The binder, a nanobody, covers a patch of strands and loops on a DUF2283 domain-containing protein from Actinomycetota. This surface mixes aromatic rings and prolines with a threonine, an aspartate and several arginines. All structures and outcomes described here are computed predictions, and none comes from a laboratory measurement.

Target sequence: MSLRAGPYTFNHVTYDGPSDVLYAAIASPGAAAERRPTPEAHVLRFDSRGRFAGIILVSPREQLEREGGVFISLPDGSRARVQGFDRLLGDTNEY

Starting nanobody: QVQLQESGGGLVQPGGSLRLSCAASGTDYGYNPMGWYRQAPGKERELVASISNDDDIDYAESVEGRFTISRDNVKNTLYLQMNSLKPEDTAMYYCRDFQTFSWGQGTQVTVSS

Backbone model:
Amino acid sequence: MSLRAGPYTFNHVTYDGPSDVLYAAIASPGAAAERRPTPEAHVLRFDSRGRFAGIILVSPREQLEREGGVFISLPDGSRARVQGFDRLLGDTNEY
Amino acid sequence: QVQLQESGGGLVQPGGSLRLSCAASGTDYGYNPMGWYRQAPGKERELVASISNDDDIDYAESVEGRFTISRDNVKNTLYLQMNSLKPEDTAMYYCRDFQTFSWGQGTQVTVSS
């Protein structure tokens, strides 16, 4: 199960439905060393070497229902639609 | 330290083809998300094609069907096969490593009759 935004595929996804918070990582990196907020109120995560490591989506189900999509500003400042979240919400019966 | 070096640009007639290469050196970035950008004189750099860390591929609408991005993870080399070239494809072409945010120095592509 994965999510996509811009050129990044997040292969390690954990969604906490009750809190509506999603954690997504590109790979199995070491501990995240830095977090940076985005204008959409989401979070970018970086490792100790400054490499982009993942994201935290805050209330993505709420955003999807109200705005028709989940969006995040990527490290270069460009805004991307997050792809794959609706599939994750529909009780995935296969991977 | 990551260094990216583009090559394969040149002058070509409309309808022709070129294959660009981007060699990565220093560290192994063969699985990193990578992309090709282009910049025409007086314009901003624009993303042309990208390949994700999981090999998912996207193209700009203006090049879809004509350009193909690929890579060789053993050689740490990113490719852009450009077919059916048009004068509007004339630009400096750059590769970028999206994990480290590194840029190459660019290779010029000129399409004219």

Numbering is sequential along each chain and follows no antibody scheme. The binder starts by using all three of its recognition loops. CDR1 meets target Pro7 and Tyr8, CDR2 meets target Arg4 and Thr9, and CDR3 reaches from target Tyr8 to Phe52, Pro75 and Asp76. This starting design is the first running best.

## Trial 1

Q: What does I51Y/N53Y do in CDR2?

A: The pair ranks lower than the start and is dropped. Binder Ile51 only grazes target Pro7, while binder Asn53 lies against target Thr9 and hydrogen-bonds to its backbone. The variant cannot be placed reliably. Two large rings may crowd the loop, but neither replacement is tested alone.

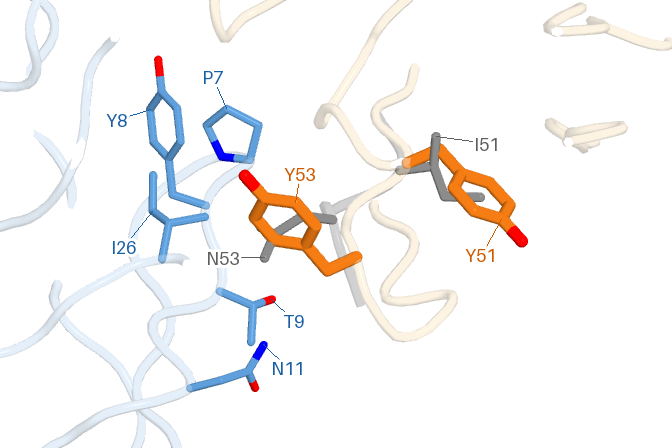
I51Y/N53Y is overlaid on the earlier pose, with old side chains gray, new ones orange, and target residues including Pro7 and Thr9 blue. Each close-up shows one of several predicted models, with close polar atoms joined by dashes; the description keeps to bonds found in a majority of the models.

## Trial 2

Q: How does R96I/F101D fare in CDR3?

A: The calculation disfavors it, and the start stays. Binder Arg96 forms a salt bridge with target Asp76, and binder Phe101 rests on target Phe46 and Pro75. The variant's pose is uncertain, but isoleucine cannot keep that bridge, and aspartate probably suits the nonpolar neighbors poorly.

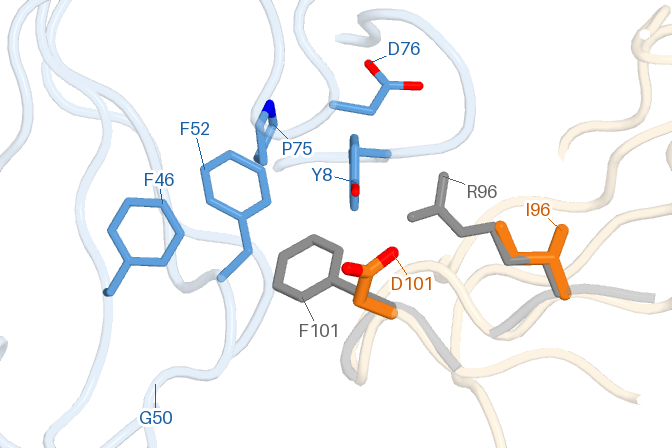
R96I/F101D is laid onto the earlier pose near target Phe46, Pro75 and Asp76.

## Trial 3

Q: What follows from P33L/D54N, in CDR1 and CDR2?

A: Predicted affinity falls, so neither is kept. Binder Pro33 sits against target Pro7 and Tyr8, and binder Asp54 against target Thr9. Leucine gives up proline's rigid ring, and asparagine removes a charge. With no dependable pose, the cause remains open.

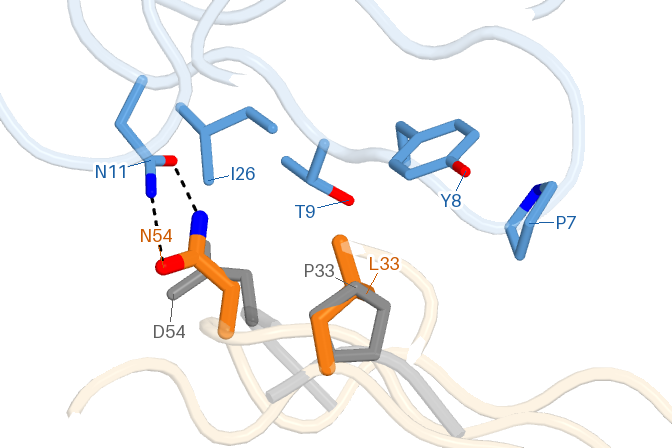
P33L/D54N is shown with target Pro7, Tyr8 and Thr9.

## Trial 4

Q: And N32P/D56W, in the same two loops?

A: It ranks far higher and becomes the running best. Binder Asp56 touches target Arg4 and hydrogen-bonds to target Thr9, and tryptophan keeps only the Arg4 contact. Binder Asn32 brushes target Arg51, whereas proline has no consistent partner. Elsewhere, binder Asp28 gains a salt bridge to target Arg49, and binder Gln99 reaches target Ile26.

Tryptophan offers arginine a broad aromatic face, and proline may stiffen CDR1 in a useful shape. Either or both could explain the gain.

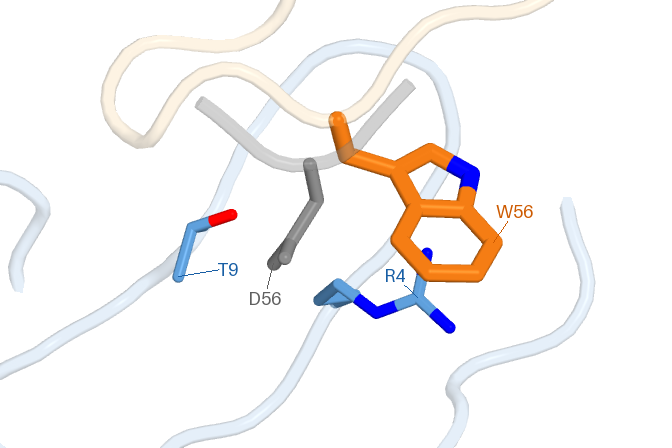
D56W is shown beside target Arg4 and Thr9.

## Trial 5

Q: How does the calculation treat I51K/D54G in CDR2?

A: It is strongly disfavored, and the running best stands. Binder Ile51 has no lasting target contact, while binder Asp54 leans on target Thr9. The variant has no trustworthy placement. Glycine removes the contacting side chain and may loosen the loop, and lysine's charge could disturb the nanobody's own packing.

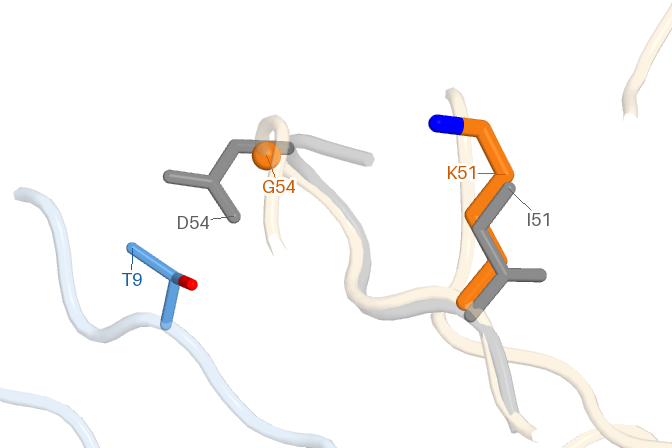
I51K/D54G is shown with target Thr9.

## Trial 6

Q: What happens with P33L/R96Q, in CDR1 and CDR3?

A: Predicted affinity falls sharply, and the pair is discarded. In the running best, binder Pro33 fits against target Pro7 and Tyr8, while binder Arg96 only skims target Asp76. No reliable pose emerges. P33L has now appeared in two losing pairs, which casts suspicion on it without isolating it.

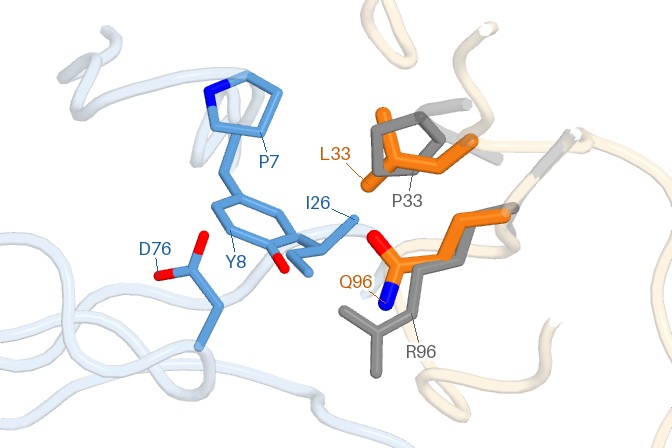
P33L/R96Q is shown with target Pro7, Tyr8 and Asp76.

## Trial 7

Q: Where does Y29F/Q99L, also in CDR1 and CDR3, rank?

A: Higher, and both replacements are carried forward. Binder Tyr29 has no regular partner, but phenylalanine meets target Ala27. At binder position 99, leucine trades contact with target Ile26 for Tyr8. It loses glutamine's side-chain hydrogen bond to the backbone of target Phe52, while the bond between the two backbones survives. Both replacements remove polar groups, which may suit these largely nonpolar neighbors.

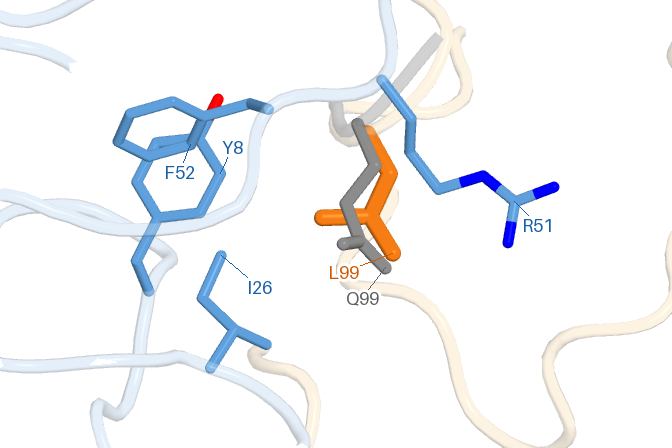
Q99L is shown among target Tyr8, Ile26 and Phe52.

## Trial 8

Q: What does F101I do alone in CDR3?

A: It is predicted to destabilize the complex and is not kept. Binder Phe101 spans target Phe46, Phe52 and Pro75, while isoleucine reaches only Pro75. Binder Arg96 regains its salt bridge to target Asp76, but binder Ser52 loses target Pro7. Isoleucine branches close to the backbone, a shape that may fit poorly here.

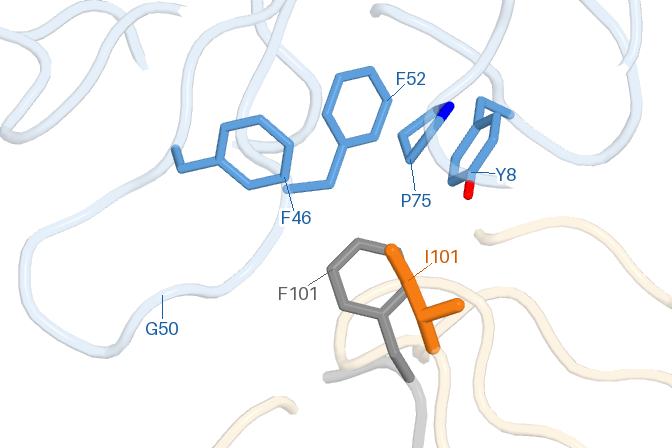
F101I is shown with target Phe46, Phe52 and Pro75.

## Trial 9

Q: What comes of D28E/F101Y, in CDR1 and CDR3?

A: The pair ranks far lower and is set aside. Binder Asp28 forms salt bridges with target Arg49 and Arg51, but the longer glutamate holds only Arg49. Binder Tyr101 hydrogen-bonds to target Tyr8 and touches Pro75 and Asp76, leaving Phe46 and Phe52. Binder Asn53 gains target Ile26, while binder Ser52 and Leu99 lose target Pro7 and Tyr8, respectively. Even conservative replacements can shift contacts across an interface, and a new hydrogen bond guarantees no gain.

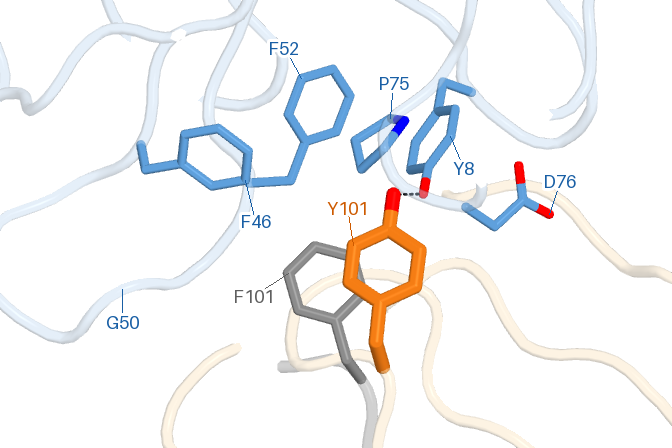
F101Y is shown with target Tyr8, Pro75 and Asp76.

## Trial 10

Q: How does F101L, in CDR3, compare with the running best?

A: Predicted affinity rises, making this the new running best. Leucine gives up target Phe46 and Phe52, keeps Pro75 and adds Asp76. Binder Arg96 recovers its salt bridge to target Asp76, although binder Ser52 and Leu99 lose target Pro7 and Tyr8.

Isoleucine restores the same bridge yet ranks lower, so the bridge alone cannot explain the gain. Leucine branches farther from the backbone and may fit this target loop better.

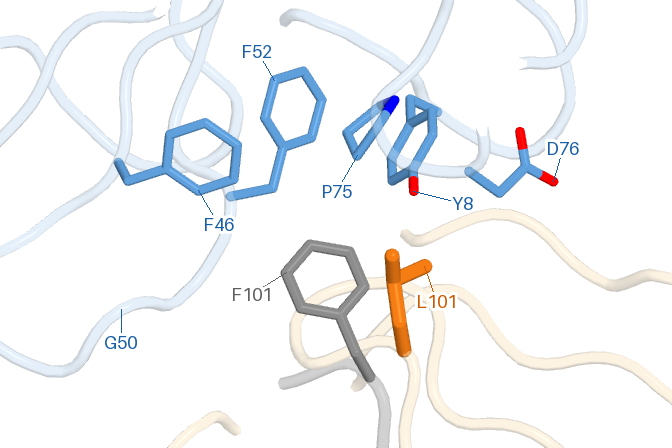
F101L is shown with target Phe46, Phe52, Pro75 and Asp76.

## Trial 11

Q: What is the effect of F29A/N53L, in CDR1 and CDR2?

A: The calculation heavily disfavors it, so nothing is carried forward. Binder Phe29 touches target Ala27, and binder Asn53 hydrogen-bonds to the backbone of target Thr9. The new pose is unresolved, but alanine has little reach and leucine's side chain cannot form hydrogen bonds. Either loss could matter.

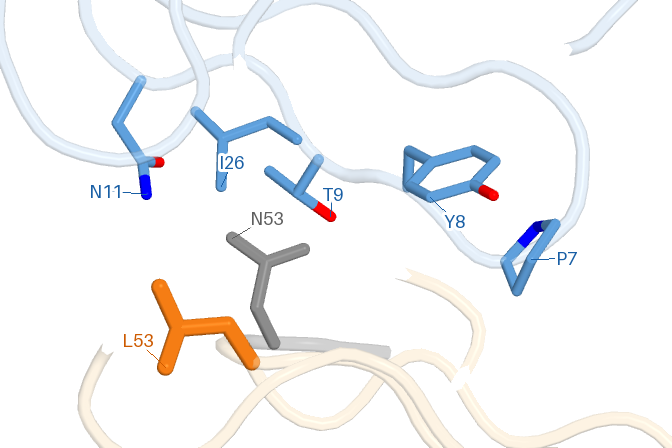
N53L is overlaid on the earlier pose near target Tyr8, Thr9 and Ile26.

## Trial 12

Q: What if CDR1 and CDR3 swap side chains, as F29L/L99F?

A: The swap is predicted to destabilize the complex greatly and is dropped. Binder residue 29 moves from target Ala27 to Arg51, and binder Thr100 loses its contact with that arginine. Binder Phe99 keeps the backbone bond to target Phe52 and adds target Ile26. Overall composition is unchanged, so the placement of each shape seems to matter.

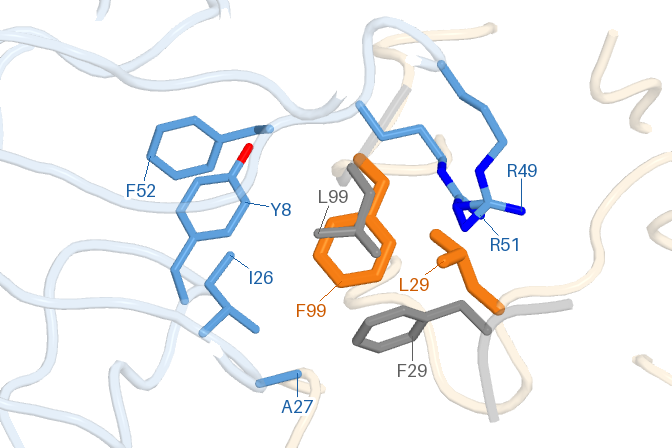
F29L/L99F is shown with target Ile26, Ala27, Arg51 and Phe52.

## Trial 13

Q: How does G30D/F98Y fare, in CDR1 and CDR3?

A: It ranks about level, and the running best stays. Binder residue 30 makes no persistent target contact as either glycine or aspartate. Binder Tyr98, like phenylalanine, lies against target Pro7 and Tyr8 and hydrogen-bonds to Tyr8 through its own backbone.

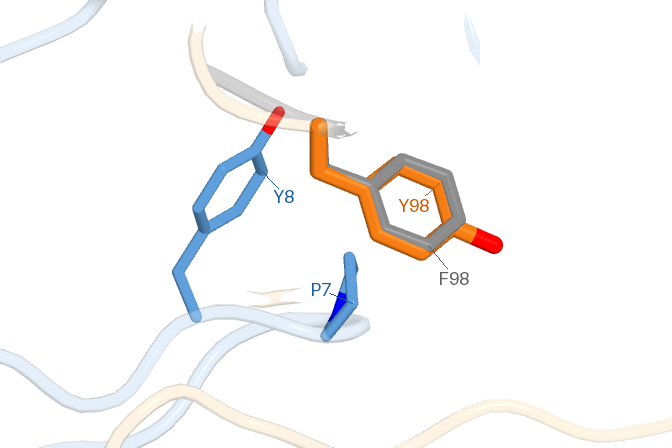
F98Y is shown against target Pro7 and Tyr8.

## Trial 14

Q: What does D54L do in CDR2?

A: Predicted affinity falls, so aspartate stays. Binder Asp54 touches and hydrogen-bonds to target Thr9. Leucine contacts target Thr9 and Asn11 but cannot make the bond, and binder Pro33 loses target Pro7. This polar stretch of strand appears to prefer a hydrogen-bond partner to extra nonpolar surface.

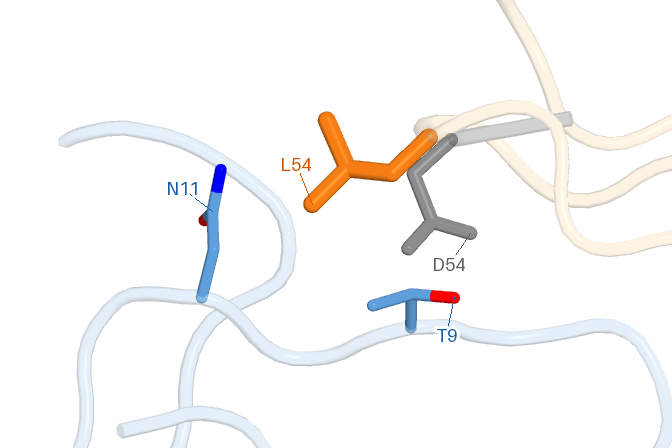
D54L is shown beside target Thr9 and Asn11.

## Trial 15

Q: And F98Y by itself, in CDR3?

A: Predicted affinity is essentially unchanged, and phenylalanine is retained. The contacts with target Pro7 and Tyr8 persist, as does the backbone hydrogen bond. The added hydroxyl seems tolerated without helping, and comparison with trial 13 suggests that G30D is also roughly neutral.

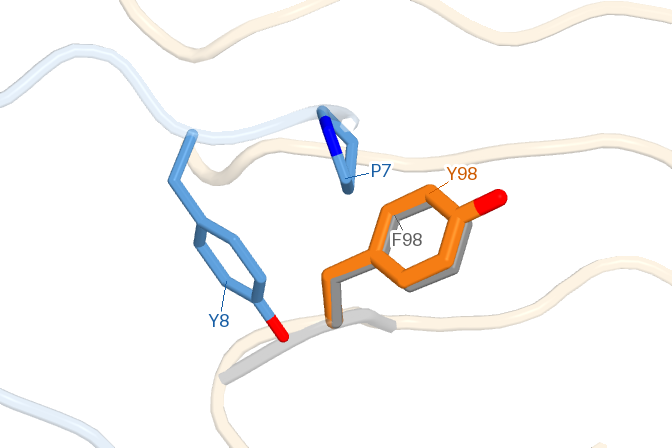
F98Y is shown with target Pro7 and Tyr8.

## Trial 16

Q: Where does P33V/L101R, in CDR1 and CDR3, rank?

A: Far lower, leaving the running best in place. Binder Pro33 meets target Pro7 and Tyr8, and binder Leu101 meets target Pro75 and Asp76. Arginine might seem a natural partner for that aspartate, but the variant settles into no convincing pose, and the two effects cannot be separated.

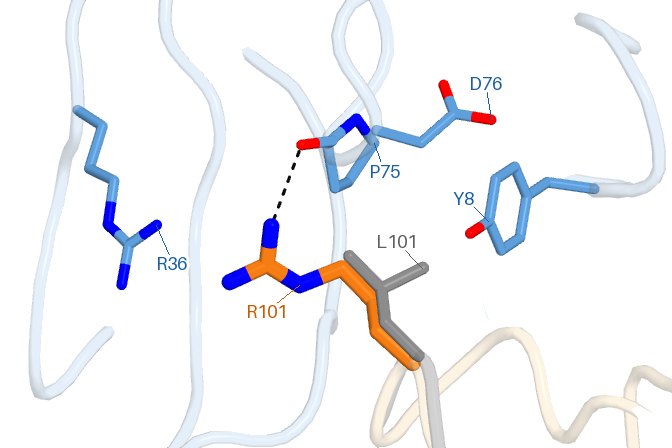
L101R is shown with target Arg36, Pro75 and Asp76.

## Trial 17

Q: What does P33T do alone in CDR1?

A: It is strongly disfavored, and proline stays. Once binder Pro33 no longer presents its ring to target Pro7 and Tyr8, the nanobody cannot be positioned with confidence. Here the loss belongs to a single replacement. Proline probably supplies both a compact contact surface and a backbone restraint, which would also fit the losing pairs containing leucine or valine here.

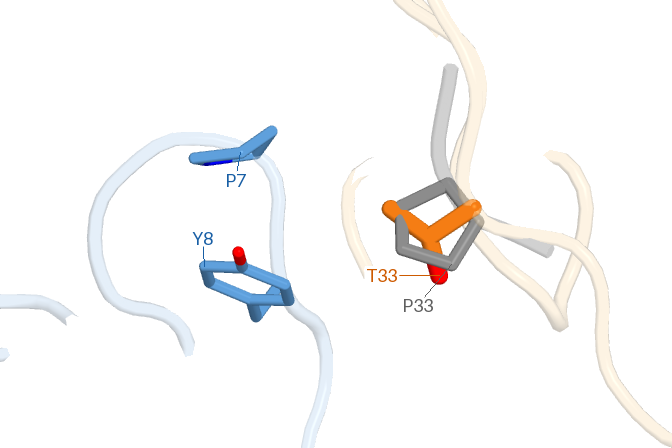
P33T is shown beside target Pro7 and Tyr8.

## Trial 18

Q: What follows from S50A/S52Y in CDR2?

A: Predicted affinity falls steeply, and neither is kept. Both binder serines lightly touch target Pro7, and Ser52 also grazes target Thr9. The variant's placement is uncertain. A light contact need not mean spare room, so tyrosine may be too large, though the hydroxyl lost at binder position 50 could also matter.

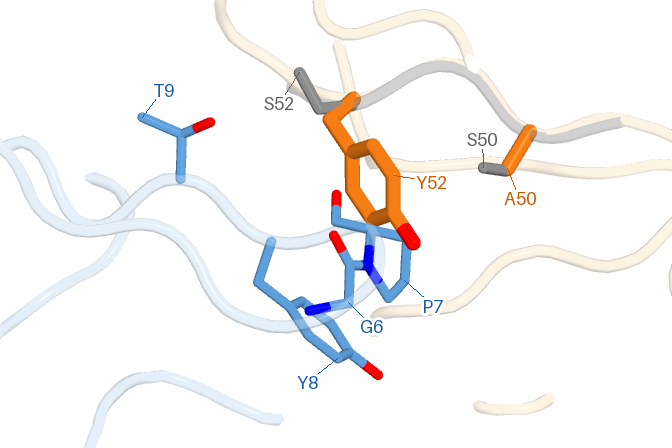
S50A/S52Y is laid onto the earlier pose near target Pro7, Tyr8 and Thr9.

## The resulting design

The overall best is the design from trial 10. It carries Y29F/N32P/D56W/Q99L/F101L, ranks far higher than the start and has a confidently predicted interface.

Final nanobody: QVQLQESGGGLVQPGGSLRLSCAASGTDFGYPPMGWYRQAPGKERELVASISNDDWIDYAESVEGRFTISRDNVKNTLYLQMNSLKPEDTAMYYCRDFLTLSWGQGTQVTVSS

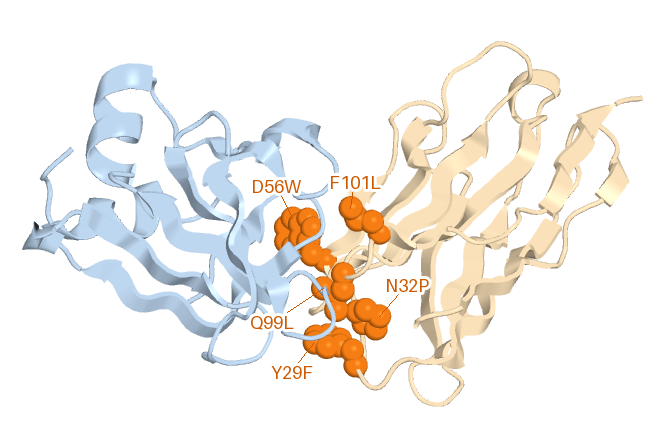
The final complex shows the target in pale blue and the binder in pale orange, with side chains that differ from the start as orange spheres.

## What this target wants

Against target Pro7 and Tyr8, the predictions favor proline at binder position 33 and accept either phenylalanine or tyrosine at 98. At target Thr9 they favor short polar partners, binder Asn53 and Asp54, though only position 54 is tested alone. Beside target Pro75 and Asp76, binder Leu101 outranks phenylalanine and isoleucine, with binder Arg96 supplying a salt bridge.

In the best model, binder Asp28 pairs with target Arg49 and Arg51, binder Trp56 lies against target Arg4, binder Phe29 meets target Ala27, and binder Leu99 bonds backbone to backbone with target Phe52. The support for binder Pro32 with Trp56, and for Phe29 with Leu99, applies to each pair as a whole.

The predictions argue against replacing binder Pro33 or making position 54 nonpolar. Less certainly, since these replacements come in pairs, they discourage bulky rings at binder positions 51 to 53 and a charge at 101.